Q: What is the target?

A: Subunit F of the V-type ATP synthase from Pyrodictium, possibly just one domain of it. The site spans two helical stretches and the loops after them, with hydrophobic residues flanked by charged ones.

Q: Here is the target sequence: MDRTSNGRGYRVVVIGDEETVNLFRLIGYVGHVASASELLDVLGKYVGREDVGLIVVTYDLVEENIDKYFELKARLRKPLLVEIPSIRNPWKTGIDYLELFRRVVAGSGAESP

And the starting antibody Fv, numbered sequentially along each chain: VH: DVQLQESGPGLVKPSQSLSLTCSVTGYSITSGYEWSWIRQFPGNKLEWMGYIAYDGDTYFNPSLKSRFSITRDTSKNQFFLKLNSVTTEDTATYYCTRLLIVFMFLEFWGQGTSVTVSS VL: DIQLTQTTSSLSASLGDRVTISCRASQDIKKYLNWYQQKPDGTVKLLIYYTSKLQSGVPSRFTASGSGRDYSLAISNLEQEDIATYFCQQGLSSPLTFGGGTKLEIK

Modelled complex:
Amino acid sequence: MDRTSNGRGYRVVVIGDEETVNLFRLIGYVGHVASASELLDVLGKYVGREDVGLIVVTYDLVEENIDKYFELKARLRKPLLVEIPSIRNPWKTGIDYLELFRRVVAGSGAESP
Amino acid sequence: DVQLQESGPGLVKPSQSLSLTCSVTGYSITSGYEWSWIRQFPGNKLEWMGYIAYDGDTYFNPSLKSRFSITRDTSKNQFFLKLNSVTTEDTATYYCTRLLIVFMFLEFWGQGTSVTVSS
Amino acid sequence: DIQLTQTTSSLSASLGDRVTISCRASQDIKKYLNWYQQKPDGTVKLLIYYTSKLQSGVPSRFTASGSGRDYSLAISNLEQEDIATYFCQQGLSSPLTFGGGTKLEIK
Repeated sequence: MDRTSNGRGYRVVVIGDEETVNLFRLIGYVGHVASASELLDVLGKYVGREDVGLIVVTYDLVEENIDKYFELKARLRKPLLVEIPSIRNPWKTGIDYLELFRRVVAGSGAESP
Repeated sequence: DVQLQESGPGLVKPSQSLSLTCSVTGYSITSGYEWSWIRQFPGNKLEWMGYIAYDGDTYFNPSLKSRFSITRDTSKNQFFLKLNSVTTEDTATYYCTRLLIVFMFLEFWGQGTSVTVSS
Repeated sequence: DIQLTQTTSSLSASLGDRVTISCRASQDIKKYLNWYQQKPDGTVKLLIYYTSKLQSGVPSRFTASGSGRDYSLAISNLEQEDIATYFCQQGLSSPLTFGGGTKLEIK
């Protein structure tokens, strides 16, 4: 946690379940515990901030917001959005990135109904 | 307090270019968000025209893409619209706004500037 | 493009009334719908985002709901300051599009 600006140059924000966030908080990252329904509001707090360089989101939150999340990821130059497994489901690798990419590319004009 | 203010000519002749300025105070246009232009036609119809992001990337409504551009002057904290080859159908009130891309909402609006296109 | 229809273009109500303004999308917009208030002098402010979330500084007498294609804004206990035109706007896909507006007058 960076309560005093010390000139580090970037912030990393971790968004996920409490257990995952607390792990990252122990090593000094900013964490924001959120449910899937809260993900977009929480992203709105951090995406519009010049001093945030990386946002890490657990897969379970991404899956429930898949269309908007990957639309943002494709359009944003900064911050970098990175998905990780939560510690509750560390084996989650089931996102079909090829099919997701096809949806995002098609949806830049009409993907969502 | 974030504030946006449009400025520019209120009258433009057909076939000329319309140029408008949005001056922003209370937030740096390079620090975040997307900076957008909206217009409102007589009869209240609103049309989103496009944005320039904090990093300089632009995106335009396809209906205007060939005639429309957005630029900025970061030292003055201003962004600009240019609309080429105007006709009387471009008569509208023009607003600049701050867009939050996560929800695609328009959080802060300028007061609007009326532009008439006529001979 | 996603079209938004506000079938009521104008309505009149009395102070203290409750009114409801409807907005219908041409397709499922997955709750990405925002509401704006435009005062008679032309100033515009965001009221509601993502179907029902109240923007900071907006009175709680403004509420909203909806899903799929159908959304509504409700204004309870109408006040003189509520004289305005109300617009819905979808944020699901580009280009952003708006409803035609509903003008509210107080008798």

How do they meet?

A: Heavy Ile101, Val102 and Phe103, in CDR-H3, lie against target Leu40, Leu43, Val47, Leu72 and their neighbours. Light Tyr49 and Lys53 engage target Asp41. Structures and outcomes here are computed, not measured, with each mutation judged by a prediction model's score for the interface. The template is the best design so far.

Q: What does heavy Phe103→Leu do in round one?

A: Phe103 rests on target Leu40 and Asp41. The variant is far inferior by the score and has no reliable pose. Leucine probably cannot replace the ring's broad surface.

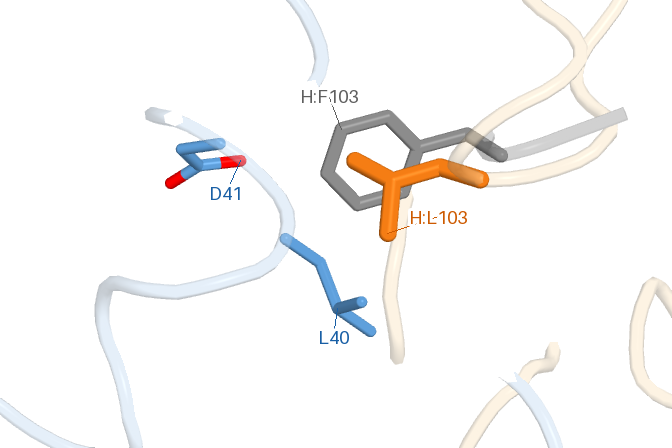
Heavy Phe103→Leu beside target Leu40 and Asp41, with the old side chain gray, the new one orange and target residues blue. Each close-up shows one of several predicted models, with close polar atoms joined by dashes; the text goes by what most predictions agree on, which may be fewer bonds.

Q: And heavy Leu100→Arg?

A: Leu100 only grazes target Gly44. This design is superior and becomes the template. Arg100 hydrogen-bonds to the Gly44 backbone, and heavy Ile101 gains contact with target Val47. A long polar side chain may suit the backbone that glycine leaves exposed.

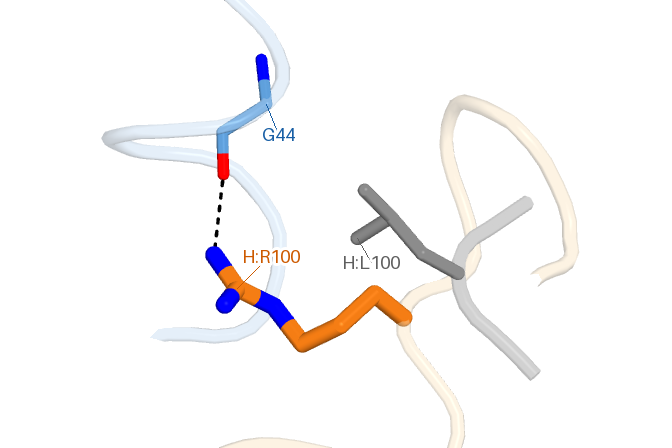
Heavy Leu100→Arg near target Gly44.

Q: What about heavy Tyr33→Val with light Tyr32→Leu?

A: Heavy Tyr33 lies against target Gly48, sharing a backbone hydrogen bond, and light Tyr32 touches target Lys68. By the score, the pair is greatly inferior. No dependable pose emerges, and neither mutation can be singled out.

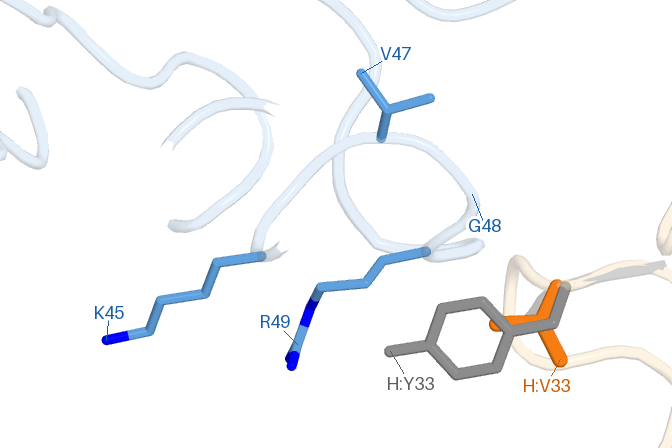
Heavy Tyr33→Val laid onto the earlier pose, with target Lys45, Val47, Gly48 and Arg49.

Q: How does heavy Gly32→Ser fare?

A: Gly32, in CDR-H1, brushes target Gly48, Arg49 and Glu50. Serine is far inferior, leaving the placement uncertain. There may be no room for a side chain, or the loop may need glycine's backbone freedom.

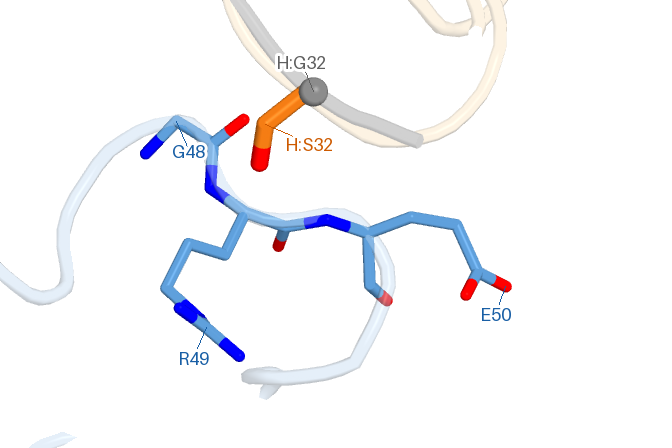
Heavy Gly32→Ser laid onto the earlier pose, with target Gly48, Arg49 and Glu50.

Q: And heavy Gly32→Tyr?

A: This replaces the same glycine beside the target loop, and is also inferior by a wide margin, without a trustworthy pose. With small and large replacements both failing, glycine itself seems to matter.

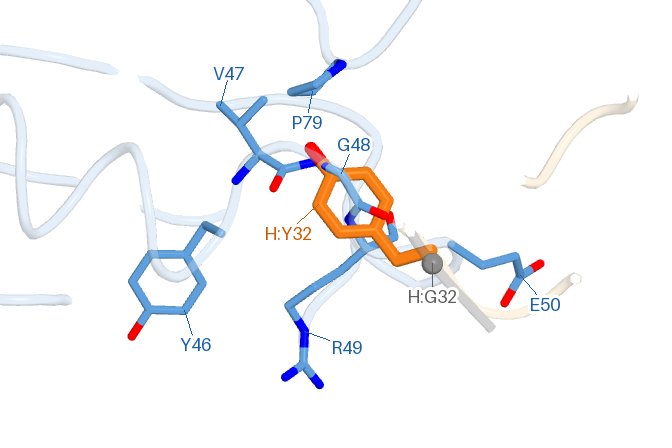
Heavy Gly32→Tyr laid onto the earlier pose, with target Tyr46 through Glu50 and Pro79.

Q: What happens with light Tyr32→Asp?

A: The CDR-L1 tyrosine leans on target Lys68. Aspartate is far superior by the score and enters the template. It forms a salt bridge with Lys68, while heavy Tyr33 picks up target Arg49. The lysine likely prefers a compact polar partner to a ring.

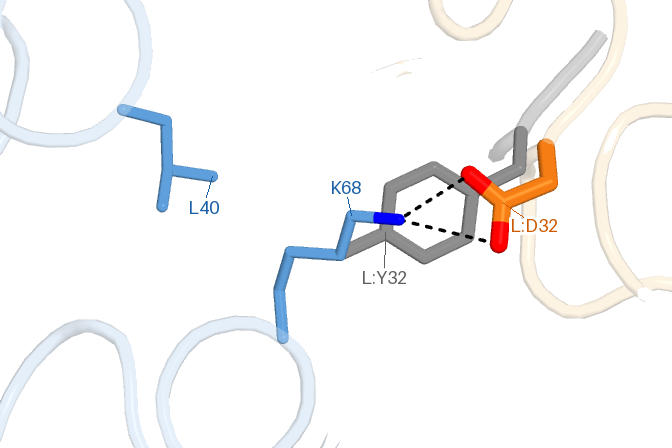
Light Tyr32→Asp with target Leu40 and Lys68.

Q: What does heavy Arg100→Glu do?

A: Arg100 hydrogen-bonds to the backbone of target Gly44. The score is about level, so the template stays. Glutamate scarcely reaches Gly44, and packing is lost between heavy Tyr33 and target Gly48 and Arg49, and between light Lys53 and target Asp41. Neither the positive charge nor that hydrogen bond appears essential.

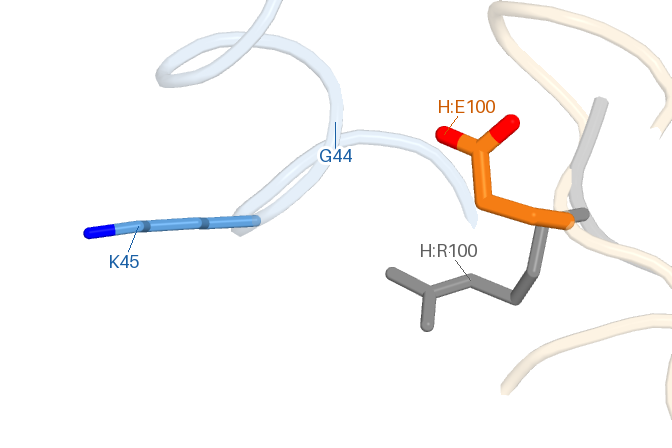
Heavy Arg100→Glu with target Gly44 and Lys45.

Q: And heavy Arg100→Gly?

A: This removes the side chain that reaches target Gly44, and the result is inferior. Gly100 makes no stable contact and heavy Tyr33 again loses its packing, though heavy Tyr54 gains target Gly48 and heavy Phe103 gains target Asp41. Since glutamate is tolerated, glycine may leave a gap or make the loop too flexible.

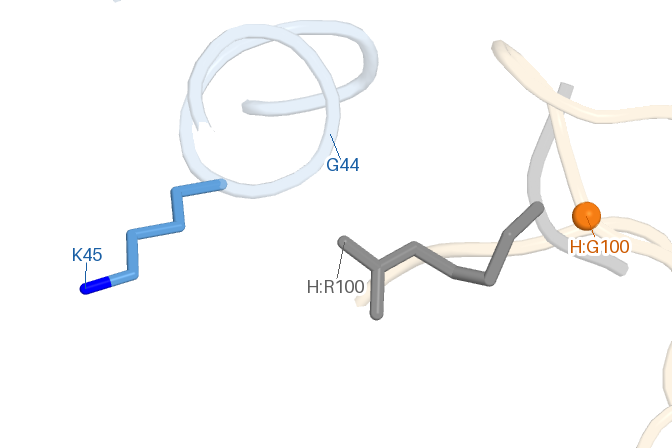
Heavy Arg100→Gly with target Gly44 and Lys45.

Q: How about heavy Met104→Asp?

A: Met104 lies along target Arg75. The variant ties with the template and is not kept. Asp104 forms a salt bridge with Arg75, but heavy Val102 loses its backbone hydrogen bond to that arginine, and light Tyr50 leaves target Lys68. Gains and losses may cancel.

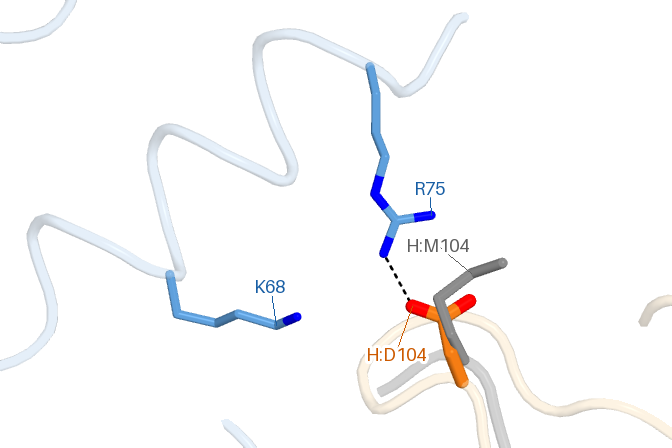
Heavy Met104→Asp with target Lys68 and Arg75.

Q: What comes of heavy Tyr33→Gln with light Ile29→Val?

A: Tyr33 touches target Gly48 and Arg49, with its backbone bonded to Gly48, while Ile29 has no regular target contact. Together the mutations are superior, and both join the template. Gln33 keeps the Gly48 contacts but not Arg49, Val29 stays off the target, and light Asp32 gains packing against target Lys68. The ring is evidently dispensable here, but the credit cannot be divided.

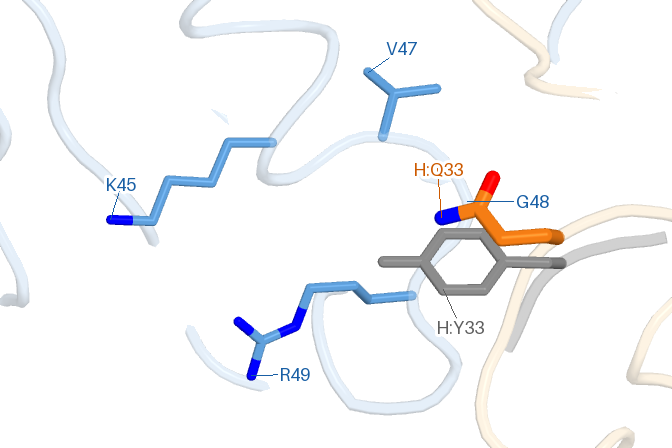
Heavy Tyr33→Gln with target Lys45, Val47, Gly48 and Arg49.

Q: And heavy Phe103→Tyr?

A: Phe103 sits against target Leu40 and Asp41. The score rates tyrosine far inferior. It keeps both contacts and hydrogen-bonds to the side chain and backbone of Asp41, and heavy Val102 gains target Leu40. However, Val102 loses its bond to target Arg75, heavy Gln33 its packing on Gly48, and light Lys53 its packing on Asp41. Accommodating the hydroxyl may shift the wider interface, so extra hydrogen bonds need not help.

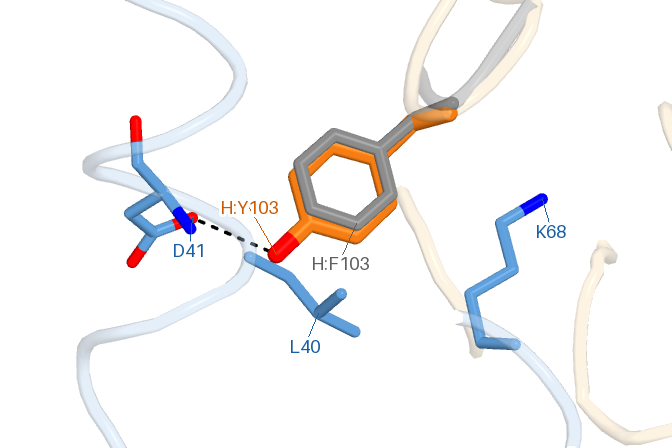
Heavy Phe103→Tyr with target Leu40, Asp41 and Lys68.

Q: What about heavy Ile101→Met with light Leu92→Val?

A: Ile101 contacts target Val47 and bonds through its backbone to target Arg75, while Leu92 skims target Glu71. The score is essentially unchanged, and the template stands. Met101 keeps the backbone bond but loses Val47, and Val92 has no lasting contact. Neither lost contact seems decisive, though the mutations could offset each other.

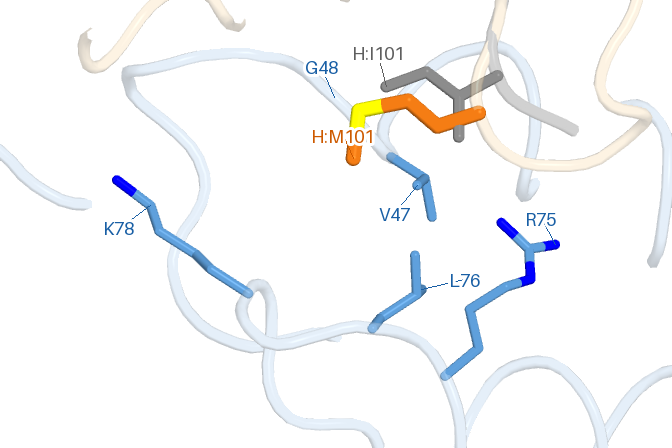
Heavy Ile101→Met with target Val47, Gly48, Arg75, Leu76 and Lys78.

Q: How does heavy Asp57→Ser turn out?

A: Asp57, in CDR-H2, forms a salt bridge with target Arg77. Serine scores about the same and is not adopted. It loses the contact, suggesting that this bridge adds little, as is common for solvent-exposed charge pairs.

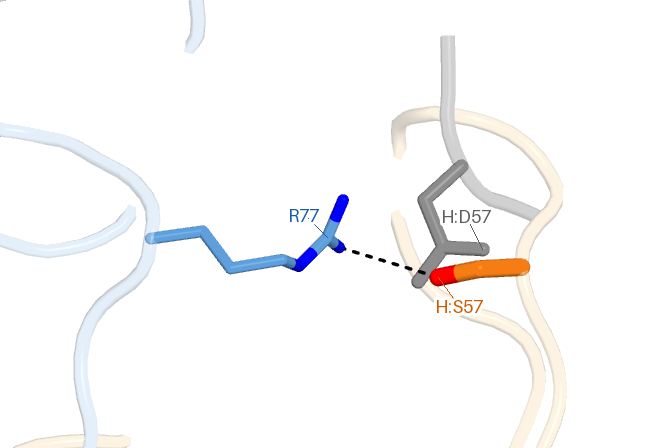
Heavy Asp57→Ser near target Arg77.

Q: And light Asp32→Gln?

A: Asp32 packs and pairs with target Lys68, but is also near the like-charged target Glu71. The two designs are comparable, so aspartate stays. Gln32 packs against Lys68 and hydrogen-bonds to it. A neutral polar partner apparently serves as well, perhaps because avoiding Glu71's repulsion offsets the lost salt bridge.

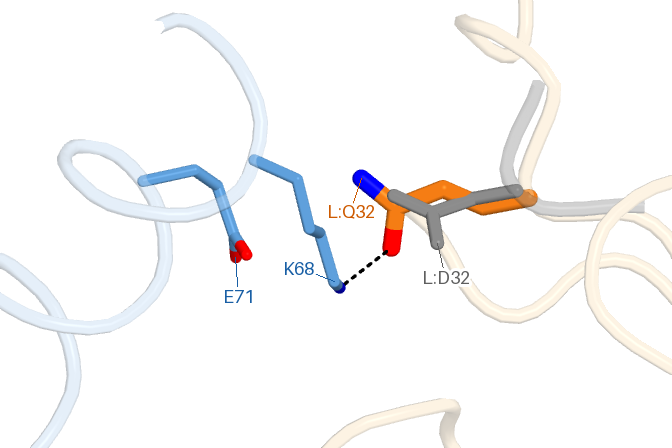
Light Asp32→Gln with target Lys68 and Glu71.

Q: What does heavy Arg100→Glu do on the current template?

A: Arg100 still bonds to the backbone of target Gly44. Again the score hardly moves, and arginine remains. Glutamate just brushes Gly44, while heavy Ile101 replaces heavy Gln33 in packing against target Gly48. The sign of the charge again seems unimportant.

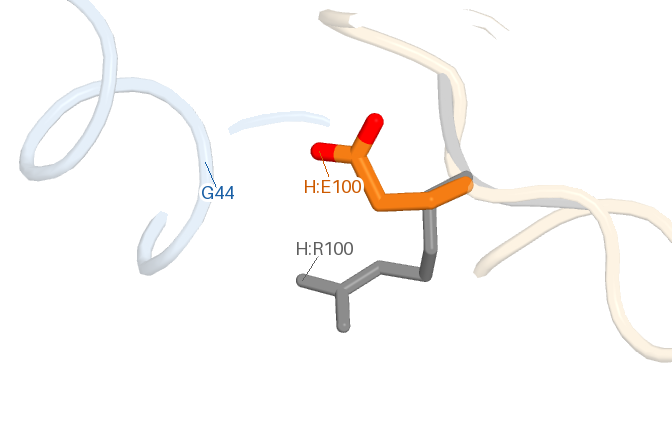
Heavy Arg100→Glu near target Gly44, with the old binder laid onto the new pose.

Q: And heavy Arg100→Tyr with heavy Phe103→Leu?

A: Arg100 bonds to target Gly44, and Phe103 covers target Leu40 and Asp41. This combination is far inferior by the score. Tyr100 keeps the bond and packs against Gly44, but Leu103 touches only Leu40. The same Gln33, Val102 and Lys53 contacts vanish as with Tyr103. Round one makes Leu103 the likelier cause, though Tyr100 is never tested alone.

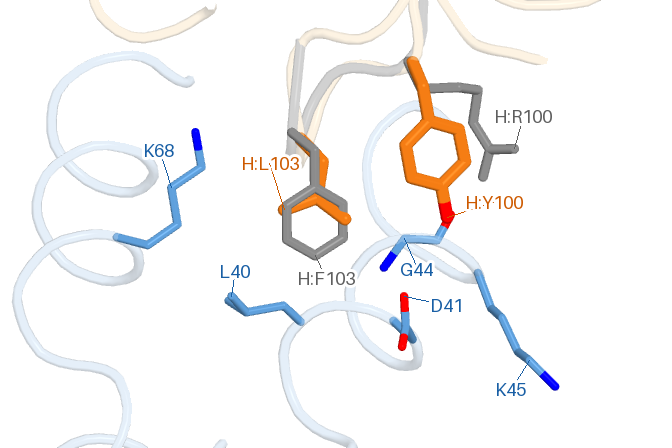
Heavy Arg100→Tyr and Phe103→Leu with target Leu40, Asp41, Gly44, Lys45 and Lys68, the old binder laid onto the new pose.

Q: Which design is best overall?

A: The template from round ten, carrying heavy Leu100→Arg and Tyr33→Gln and light Tyr32→Asp and Ile29→Val. It is far superior to the start by the score, with a confidently predicted interface.

Its sequence is: VH: DVQLQESGPGLVKPSQSLSLTCSVTGYSITSGQEWSWIRQFPGNKLEWMGYIAYDGDTYFNPSLKSRFSITRDTSKNQFFLKLNSVTTEDTATYYCTRLRIVFMFLEFWGQGTSVTVSS VL: DIQLTQTTSSLSASLGDRVTISCRASQDVKKDLNWYQQKPDGTVKLLIYYTSKLQSGVPSRFTASGSGRDYSLAISNLEQEDIATYFCQQGLSSPLTFGGGTKLEIK

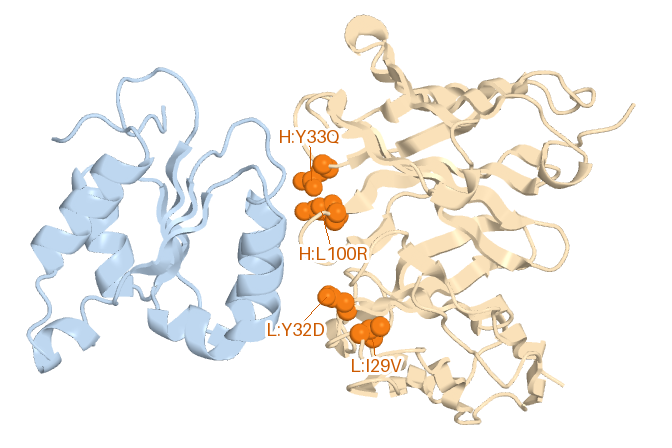
The final complex, with the target pale blue, the binder pale orange and side chains that differ from the start as orange spheres.

Q: What does this target want from a binder?

A: The predictions favor a hydrophobic CDR-H3 tip with polar residues around it. Heavy Phe103 covers target Leu40 and Asp41, while heavy Val102, never varied, meets target Leu43, Gly44, Val47 and Leu72. Light Tyr49 and Lys53, also unvaried, hold target Asp41.

Around that core, they favor a polar partner for target Lys68 at light 32, either aspartate or glutamine, and a long polar side chain of either charge at heavy 100. Beside the target's Gly48 loop, they favor glycine at heavy 32 and accept glutamine at heavy 33, which keeps the backbone hydrogen bond. Salt bridges from heavy 57 and 104 appear optional.

They argue against leucine or tyrosine at heavy 103, serine or tyrosine at heavy 32, glycine at heavy 100, and a return to tyrosine at light 32.